# Shaping an antibody Fv against ribosome-binding factor A

An arginine projects from a strand of the target, and the starting antibody surrounds it with acidic, polar and aromatic side chains. The target is ribosome-binding factor A from Candidatus Buchananbacteria. Every structure and binding change described here is a computational prediction, not an observation.

Target sequence: MAGRMEKVDELIAQQLGQIIVSEVELPKGSIVTITNVKTSPDLKHAKVSLSILPDDNKREVMSLLINNAYEFQKILNEKVTLRSVPKLRFQIDDSGQKAAELEALLDNLQ

Starting Fv: VH: EVQLVQSGPELKKPGASVKVSCKASGYDFELYEYNWVRQAPGQGLEWMGWIQGLPGETTYADDFKGRFVFSLDTSVSTAYLQISSLKAEDTAVYYCERDDSGDNWGQGTLVTVSS VL: DIQVTQSPSSLSASVGDRVTITCITSTDIDDDLNWYQQKPGKVPKLLISGASKLQPGVPSRFSGSGSGTDFTLTISSLQPEDVATYYCLQKKAFSRTFGQGTKVEIK

This is the structural model for those sequences.
Amino acid sequence: MAGRMEKVDELIAQQLGQIIVSEVELPKGSIVTITNVKTSPDLKHAKVSLSILPDDNKREVMSLLINNAYEFQKILNEKVTLRSVPKLRFQIDDSGQKAAELEALLDNLQ
Amino acid sequence: EVQLVQSGPELKKPGASVKVSCKASGYDFELYEYNWVRQAPGQGLEWMGWIQGLPGETTYADDFKGRFVFSLDTSVSTAYLQISSLKAEDTAVYYCERDDSGDNWGQGTLVTVSS
Amino acid sequence: DIQVTQSPSSLSASVGDRVTITCITSTDIDDDLNWYQQKPGKVPKLLISGASKLQPGVPSRFSGSGSGTDFTLTISSLQPEDVATYYCLQKKAFSRTFGQGTKVEIK
């Protein structure tokens, strides 16, 4: 059975994903995926890991999300019934792309 | 190619200050987070804290709240660690590291504090 | 801060031996634990992320296991080039804590 912290992380990921789609207009052709949410044990902060495609749009999308973080936080606070809603902090997650690039490089060497 | 190149070794007297630089290249500096890690001679690794490129937020480990200050200069893609009121026990190698799954470390900067 | 206790502090083993290093955390960190190898005068090298995910280019004799509070790094058959100090790092959310390190030597 998932622990309480895993349930908080999942709730935040689900709600925040919908909030982002509804509240901001992403650059044309951009895809933003929440790949992970990790809430601190004291429940004060949540690290939101993001995959952003294409690479060329990473800076513009990340700035857009950070500039709207207060509004996302406000809406999240209203939508979830948690006694204390963690403060959101965003982070880029390149892990999937780096793995794919390494696989392609290794294939070319063989 | 992701690279972090740190400033050269420093020899300081107790009570002085030092500013270690960590210059990034090969990627968009502001999109990532930067850890600072200390290693005293013959000792283990200690996490000091980190700073986010955007929006510049910091987190310090409990033992490093005070004399240790992280900062960024985005115009030159450089992270900084400033240590004030240097003590002999601050003698260590200081590493910067990009906080991701990519394992990107600077080469380390030796700071020696000696009377 | 989350405390991490790494053991043993040092060990000596023969080439071909199975080597086990453990880290125990003061609180549940899920699988947010990395293992690093550091040779003298060198920067640390990431071996394993997420408790068990072997990094590209790392020999398959290295493996990691555990979740929650108890974590293990295993070298299935120790080689001369594995002489180094090994560190775990807990990475739960915004907290980071290194274990004290384990110095591995060849008999």

Antibody residues carry HC or LC, for heavy or light chain, and are numbered sequentially along each chain. Unprefixed residues, such as that arginine, R89, belong to the target. Each mutant is made from and compared with the parent sequence, the best design so far.

## 1. HC L31Y and HC Y32W

HC L31 nestles among K58, R59, M62 and target I92, while HC Y32 lies against target I92 and hydrogen-bonds to D94. Enlarging both greatly reduces predicted binding. The mutant cannot be placed reliably on the target. Crowding is plausible, but neither mutation is tested alone.

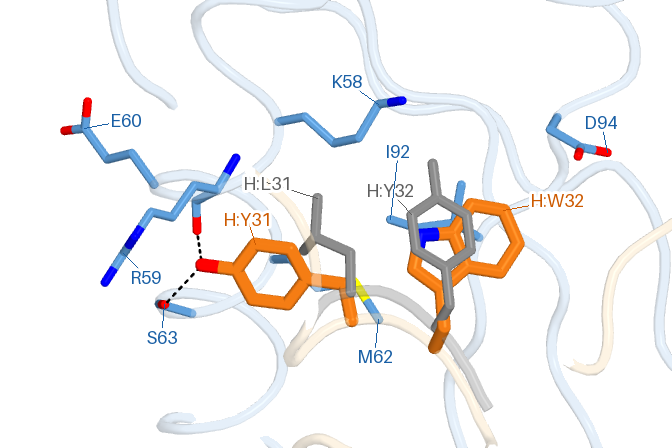
HC L31Y and HC Y32W are shown near K58, R59, M62, target I92 and D94, with old side chains gray, new ones orange and target residues blue. Throughout, dashed lines are the polar contacts of just the one model drawn; the text counts only contacts that most of the models share.

## 2. HC D99R

HC D99 hydrogen-bonds to Q91. With arginine here, the mutant is far inferior by the score, and no dependable binding arrangement emerges. A long cation may fit poorly beside Q91 and the positive K47.

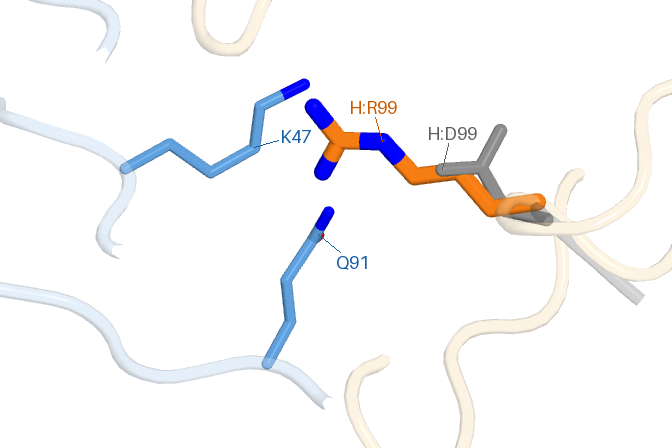
HC D99R is shown with K47 and Q91.

## 3. HC L31R and LC D30E

The leucine beside M62 and target I92 becomes charged, and LC D30, which forms a salt bridge with K38, grows longer. The pair is expected to hurt badly. The modelled complex is too uncertain to read, though burying a charge among nonpolar groups could be costly.

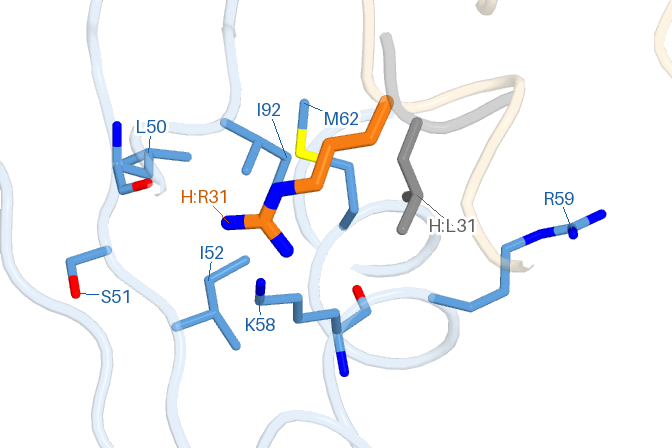
HC L31R, overlaid on the parent's pose, is shown with K58, R59, M62 and target I92.

## 4. LC K92I

LC K92 rests against P41. Isoleucine improves predicted binding, and this mutant becomes the parent sequence. The P41 contact persists, and HC D99 gains a backbone hydrogen bond to Q91. A nonpolar side chain probably suits the proline ring, while also removing positive charge near K38.

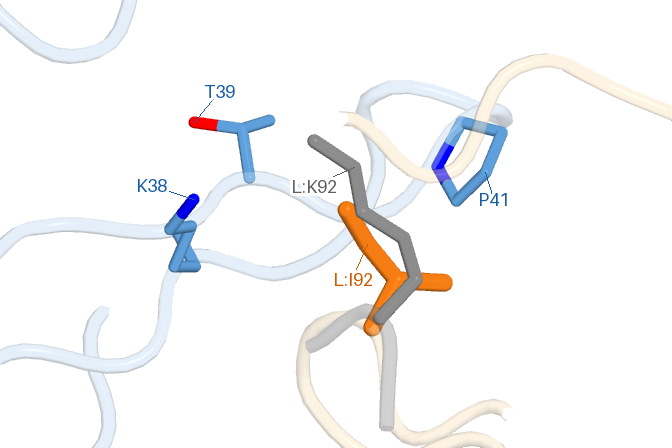
LC K92I is shown with K38, T39 and P41.

## 5. HC G102H and LC D28Q

HC G102 only grazes K98, and LC D28 touches A2. Predicted binding is essentially unchanged, so the parent sequence stays. The histidine leans on K98, but HC D100 loses its salt bridge there, and the glutamine merely brushes M5 and P41. Gains and losses may cancel.

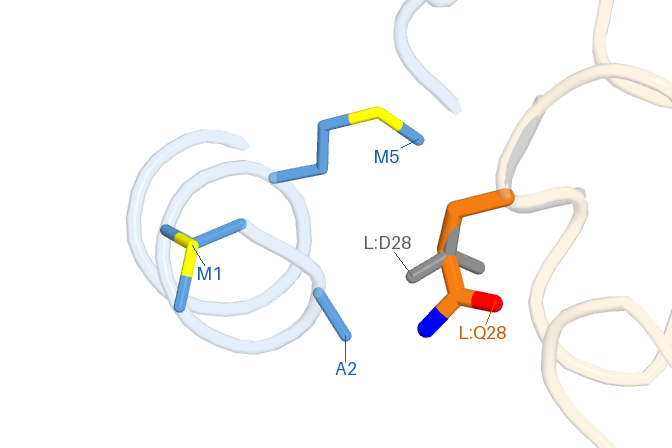
LC D28Q is shown with M1, A2 and M5.

## 6. HC D100N

HC D100 pairs with the charge of K98. Its neutral counterpart leaves predicted binding about the same and is not adopted here. The asparagine hydrogen-bonds to the backbone of target I92, perhaps offsetting the loss of the salt bridge and of contacts from HC L54 to I66 and HC D99 to Q91.

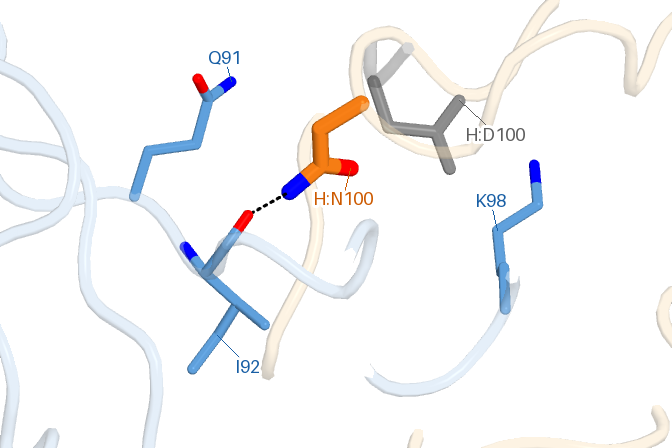
HC D100N is shown with target Q91, I92 and K98.

## 7. LC D32G

LC D32 lies along K38 and forms a salt bridge with it. Removing the side chain reduces predicted binding. Glycine makes no lasting contact, and several HC contacts also lapse. The acid probably helps offset this lysine-rich surface, and glycine may loosen the loop too.

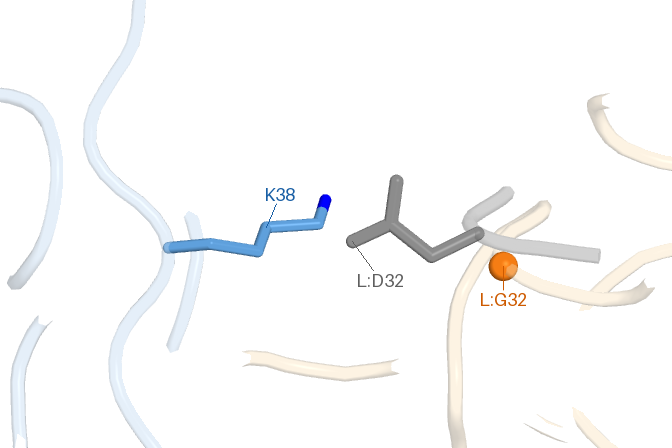
LC D32G is shown with K38.

## 8. HC E30M, HC Y32F and LC D28P

HC E30 forms a salt bridge with R59, HC Y32 hydrogen-bonds to D94, and LC D28 touches A2. By the score the mutant is level with the parent sequence, which stays. Methionine and phenylalanine keep those partners without the polar bonds, and proline skims P41. HC R98 gains a salt bridge to D94 as HC D100 loses its own to K98, so rearrangement may compensate.

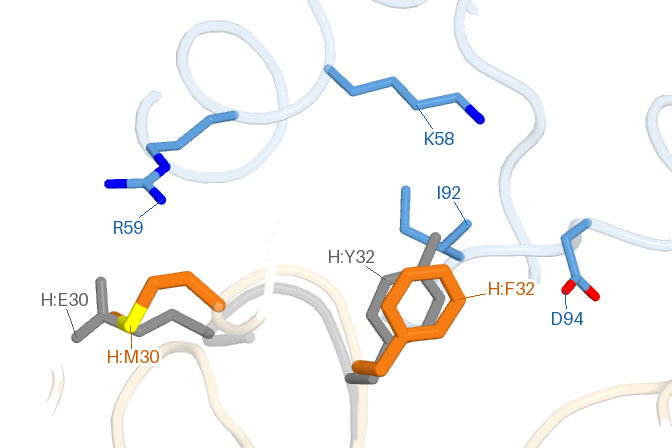
HC Y32F and HC E30M are shown with target K58, R59, I92 and D94.

## 9. LC D30R

LC D30 forms a salt bridge with K38. Reversing its charge is expected to help, and the mutation is carried forward. Arginine forms salt bridges with E6 and D9, hydrogen-bonds to the T39 backbone, and lies against M5, K38 and P41. Its length apparently carries the charge past the lysine to an acidic patch on a helix.

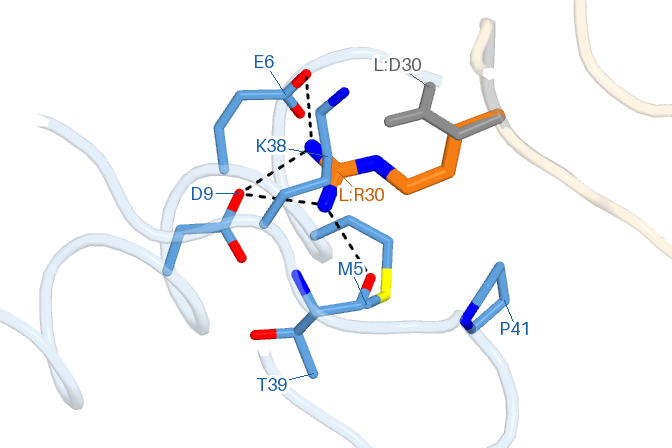
LC D30R is shown with M5, E6, D9, K38, T39 and P41, with the old binder overlaid on the new pose.

## 10. HC D28I, LC R30D and LC F94Q

HC D28 now has no persistent partner, LC R30 reaches E6 and D9, and LC F94 sits against H45 and R89. Changing all three reduces predicted binding. Isoleucine meets K58 and R59, but aspartate retreats to K38 and glutamine hardly reaches H45 or R89. Undoing the favorable arginine likely explains some of the loss.

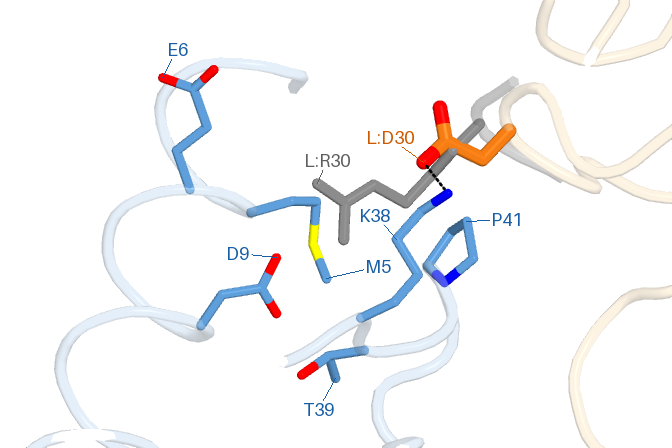
LC R30D is shown with M5, E6, D9 and K38.

## 11. HC D28T, HC D100N and LC F94L

HC D28 lacks a stable contact, HC D100 pairs with K98, and LC F94 touches H45 and R89. Superior by the score, this mutant becomes the parent sequence. Threonine rests on R59, asparagine bonds to the backbone of target I92, and leucine keeps H45. LC D32 moves its salt bridge from K38 to K47, which also gains a backbone hydrogen bond from LC K91. HC D100N alone is neutral in mutant 6, so the gain may depend on the other mutations or on the combination.

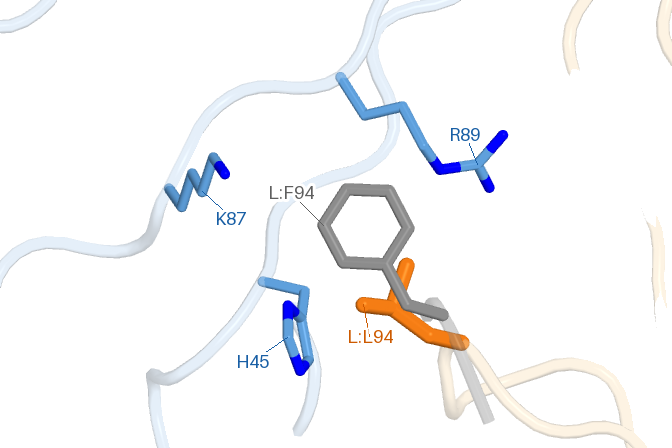
LC F94L is shown with H45, K87 and R89.

## 12. HC Q52N, HC N100R and LC D28G

HC Q52 contacts R89, HC N100 bonds to the backbone of target I92, and LC D28 touches P41. Together the mutations are expected to hurt. Arginine keeps the backbone bond and adds a hydrogen bond to Q91, but the shortened residues nearly lose R89 and P41. Those losses may outweigh the gain.

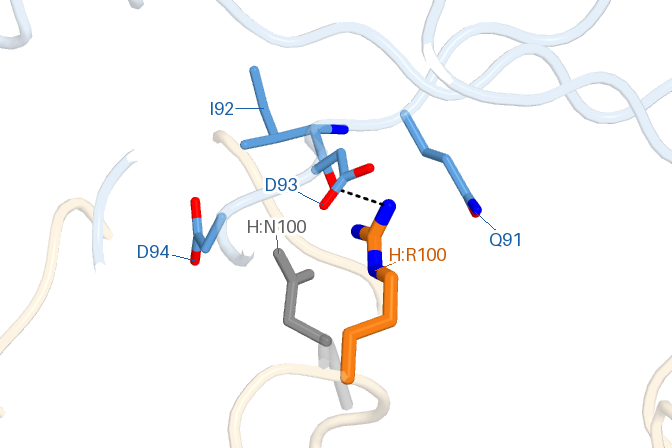
HC N100R is shown with target Q91, I92, D93 and D94.

## 13. HC Y34I and HC N104W

Neither original residue contacts the target consistently. Predicted binding is improved, and both mutations join the parent sequence. Tryptophan settles against K98, plausibly because a broad aromatic ring suits lysine's hydrocarbon stem and positive tip. Isoleucine makes no regular contact but could contribute indirectly. Elsewhere, HC L31 regains target I92 and HC Q52 hydrogen-bonds to R89.

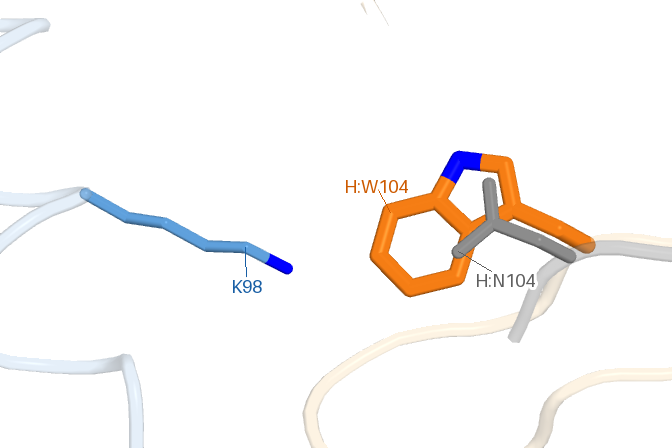
HC N104W is shown with K98.

## 14. HC Y32W and HC S101A

HC Y32 hydrogen-bonds to D94, and HC S101 to the target backbone at I92 and D94. The mutant is inferior by the score. Tryptophan touches both residues and alanine keeps a backbone bond to K98, but the bonds to target I92 and D94 vanish, as does the salt bridge from HC R98 to D94. The missing hydroxyls probably weaken this polar network.

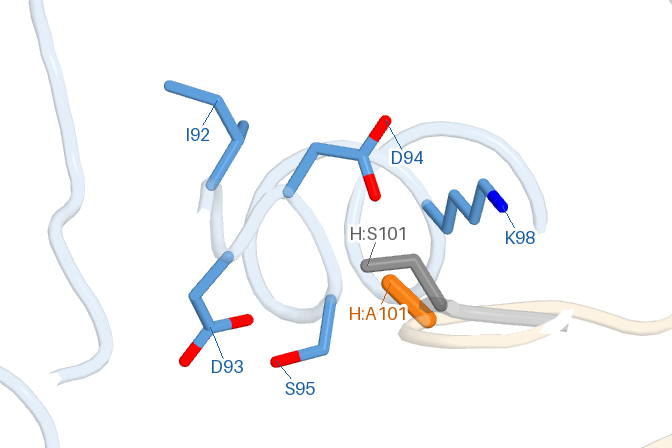
HC S101A is shown with target I92, D94 and K98.

## 15. LC I92W

LC I92 fits against K38, S40 and P41. Tryptophan reduces predicted binding, although it keeps these contacts and adds T39. The contacts do not clearly explain this, but LC L94 shifts from H45 to R89, suggesting that the bulk displaces the loop.

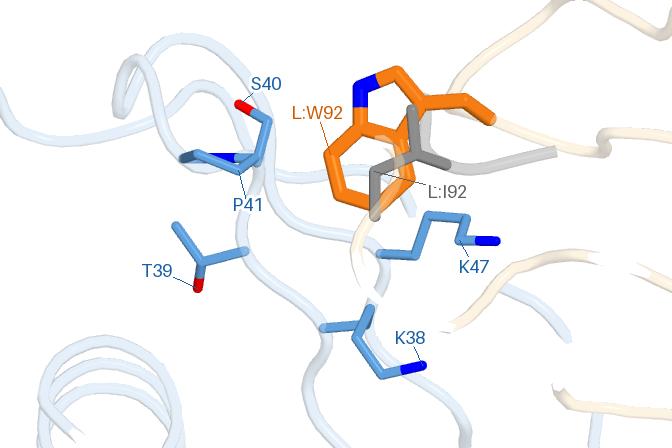
LC I92W is shown with K38, T39, S40 and P41.

## 16. HC L31D, HC W50Q and LC R30I

HC L31 sits by M62 and target I92, HC W50 flanks R89, and LC R30 pairs with E6 and D9. Predicted binding is sharply reduced. No trustworthy complex is obtained, so the cause is uncertain. Burying an acid, removing an aromatic face and losing salt bridges could each contribute.

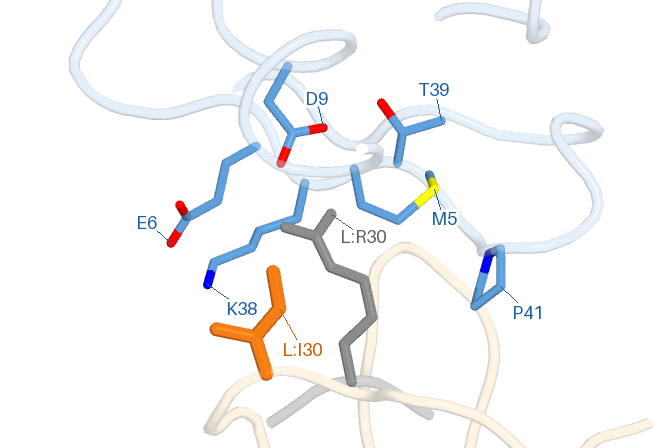
LC R30I is shown with M5, E6, D9 and K38.

## 17. HC S101K, LC D31E and LC I92M

HC S101 bonds to the target backbone at I92 and D94, LC D31 pairs with K38, and LC I92 contacts K38, S40 and P41. This combination is expected to hurt. Lysine trades the backbone bonds for a salt bridge to D93, glutamate scarcely meets K38, and methionine keeps the same neighbors. The short polar residues may simply fit their partners better.

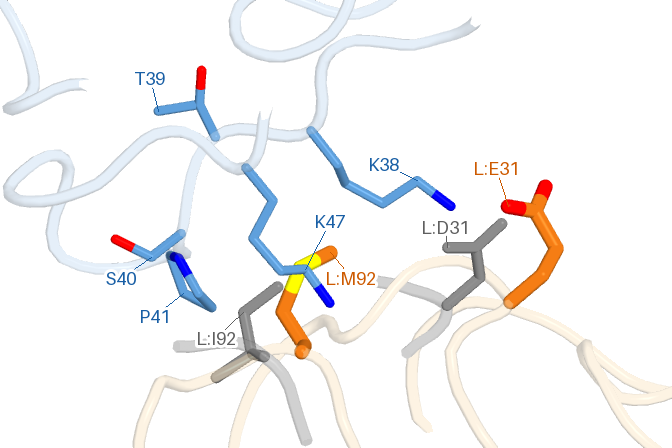
LC I92M and LC D31E are shown with K38, S40 and P41.

## 18. LC D32W and LC A93H

LC D32 forms a salt bridge with K47, and LC A93 touches H45. With both enlarged, predicted binding is reduced. Tryptophan lies on K38 and histidine hydrogen-bonds to H45, but K47 loses its links to LC D32 and LC K91, and LC L94 leaves H45. As in mutant 7, losing the acid is a likely cost.

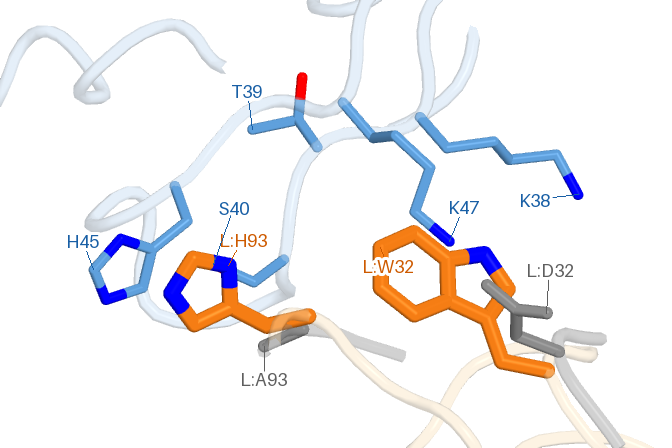
LC D32W and LC A93H are shown with K38, H45 and K47.

## What this target wants from a binder

The best design is mutant 13, whose predicted binding is greatly improved over the start and whose interface is modelled with confidence. It carries HC D28T, HC Y34I, HC D100N, HC N104W, LC D30R, LC K92I and LC F94L.

Final Fv: VH: EVQLVQSGPELKKPGASVKVSCKASGYTFELYEINWVRQAPGQGLEWMGWIQGLPGETTYADDFKGRFVFSLDTSVSTAYLQISSLKAEDTAVYYCERDNSGDWWGQGTLVTVSS VL: DIQVTQSPSSLSASVGDRVTITCITSTDIRDDLNWYQQKPGKVPKLLISGASKLQPGVPSRFSGSGSGTDFTLTISSLQPEDVATYYCLQKIALSRTFGQGTKVEIK

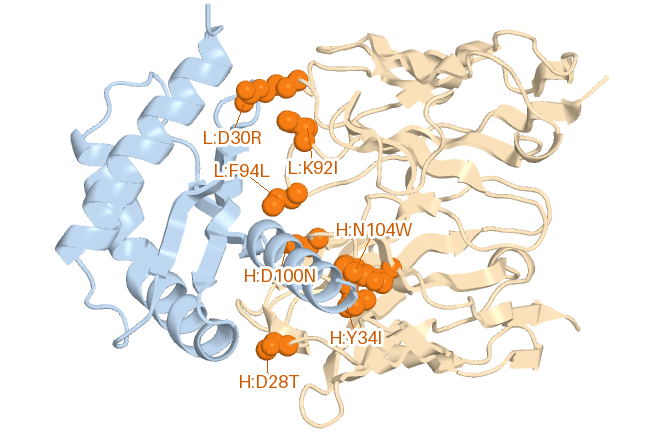
The final complex is shown with the target pale blue, the binder pale orange and side chains that differ from the start as orange spheres.

The predictions most clearly favor arginine at LC 30 to reach E6 and D9, a medium-sized nonpolar isoleucine at LC 92 against P41, and aspartate at LC 32 beside K38 and K47. Single mutations support each choice.

Combined mutations suggest keeping leucine at HC 31 by M62, hydroxyl groups at HC 32 and HC 101 near D94, tryptophan at HC 104 against K98, and leucine at LC 94 on H45. In the final model, HC E33 and HC E57 balance the charge of R89, with HC W50 and HC Q52 alongside, though those acids are never varied.

The predictions disfavor arginine at HC 99, tryptophan at LC 92 and loss of the acid at LC 32. Every mutant that replaces HC L31 fares far worse, although each carries other mutations too. Overall, they favor charges that reach their partners and side chains that fit the available space, since extra contacts alone do not ensure better predicted binding.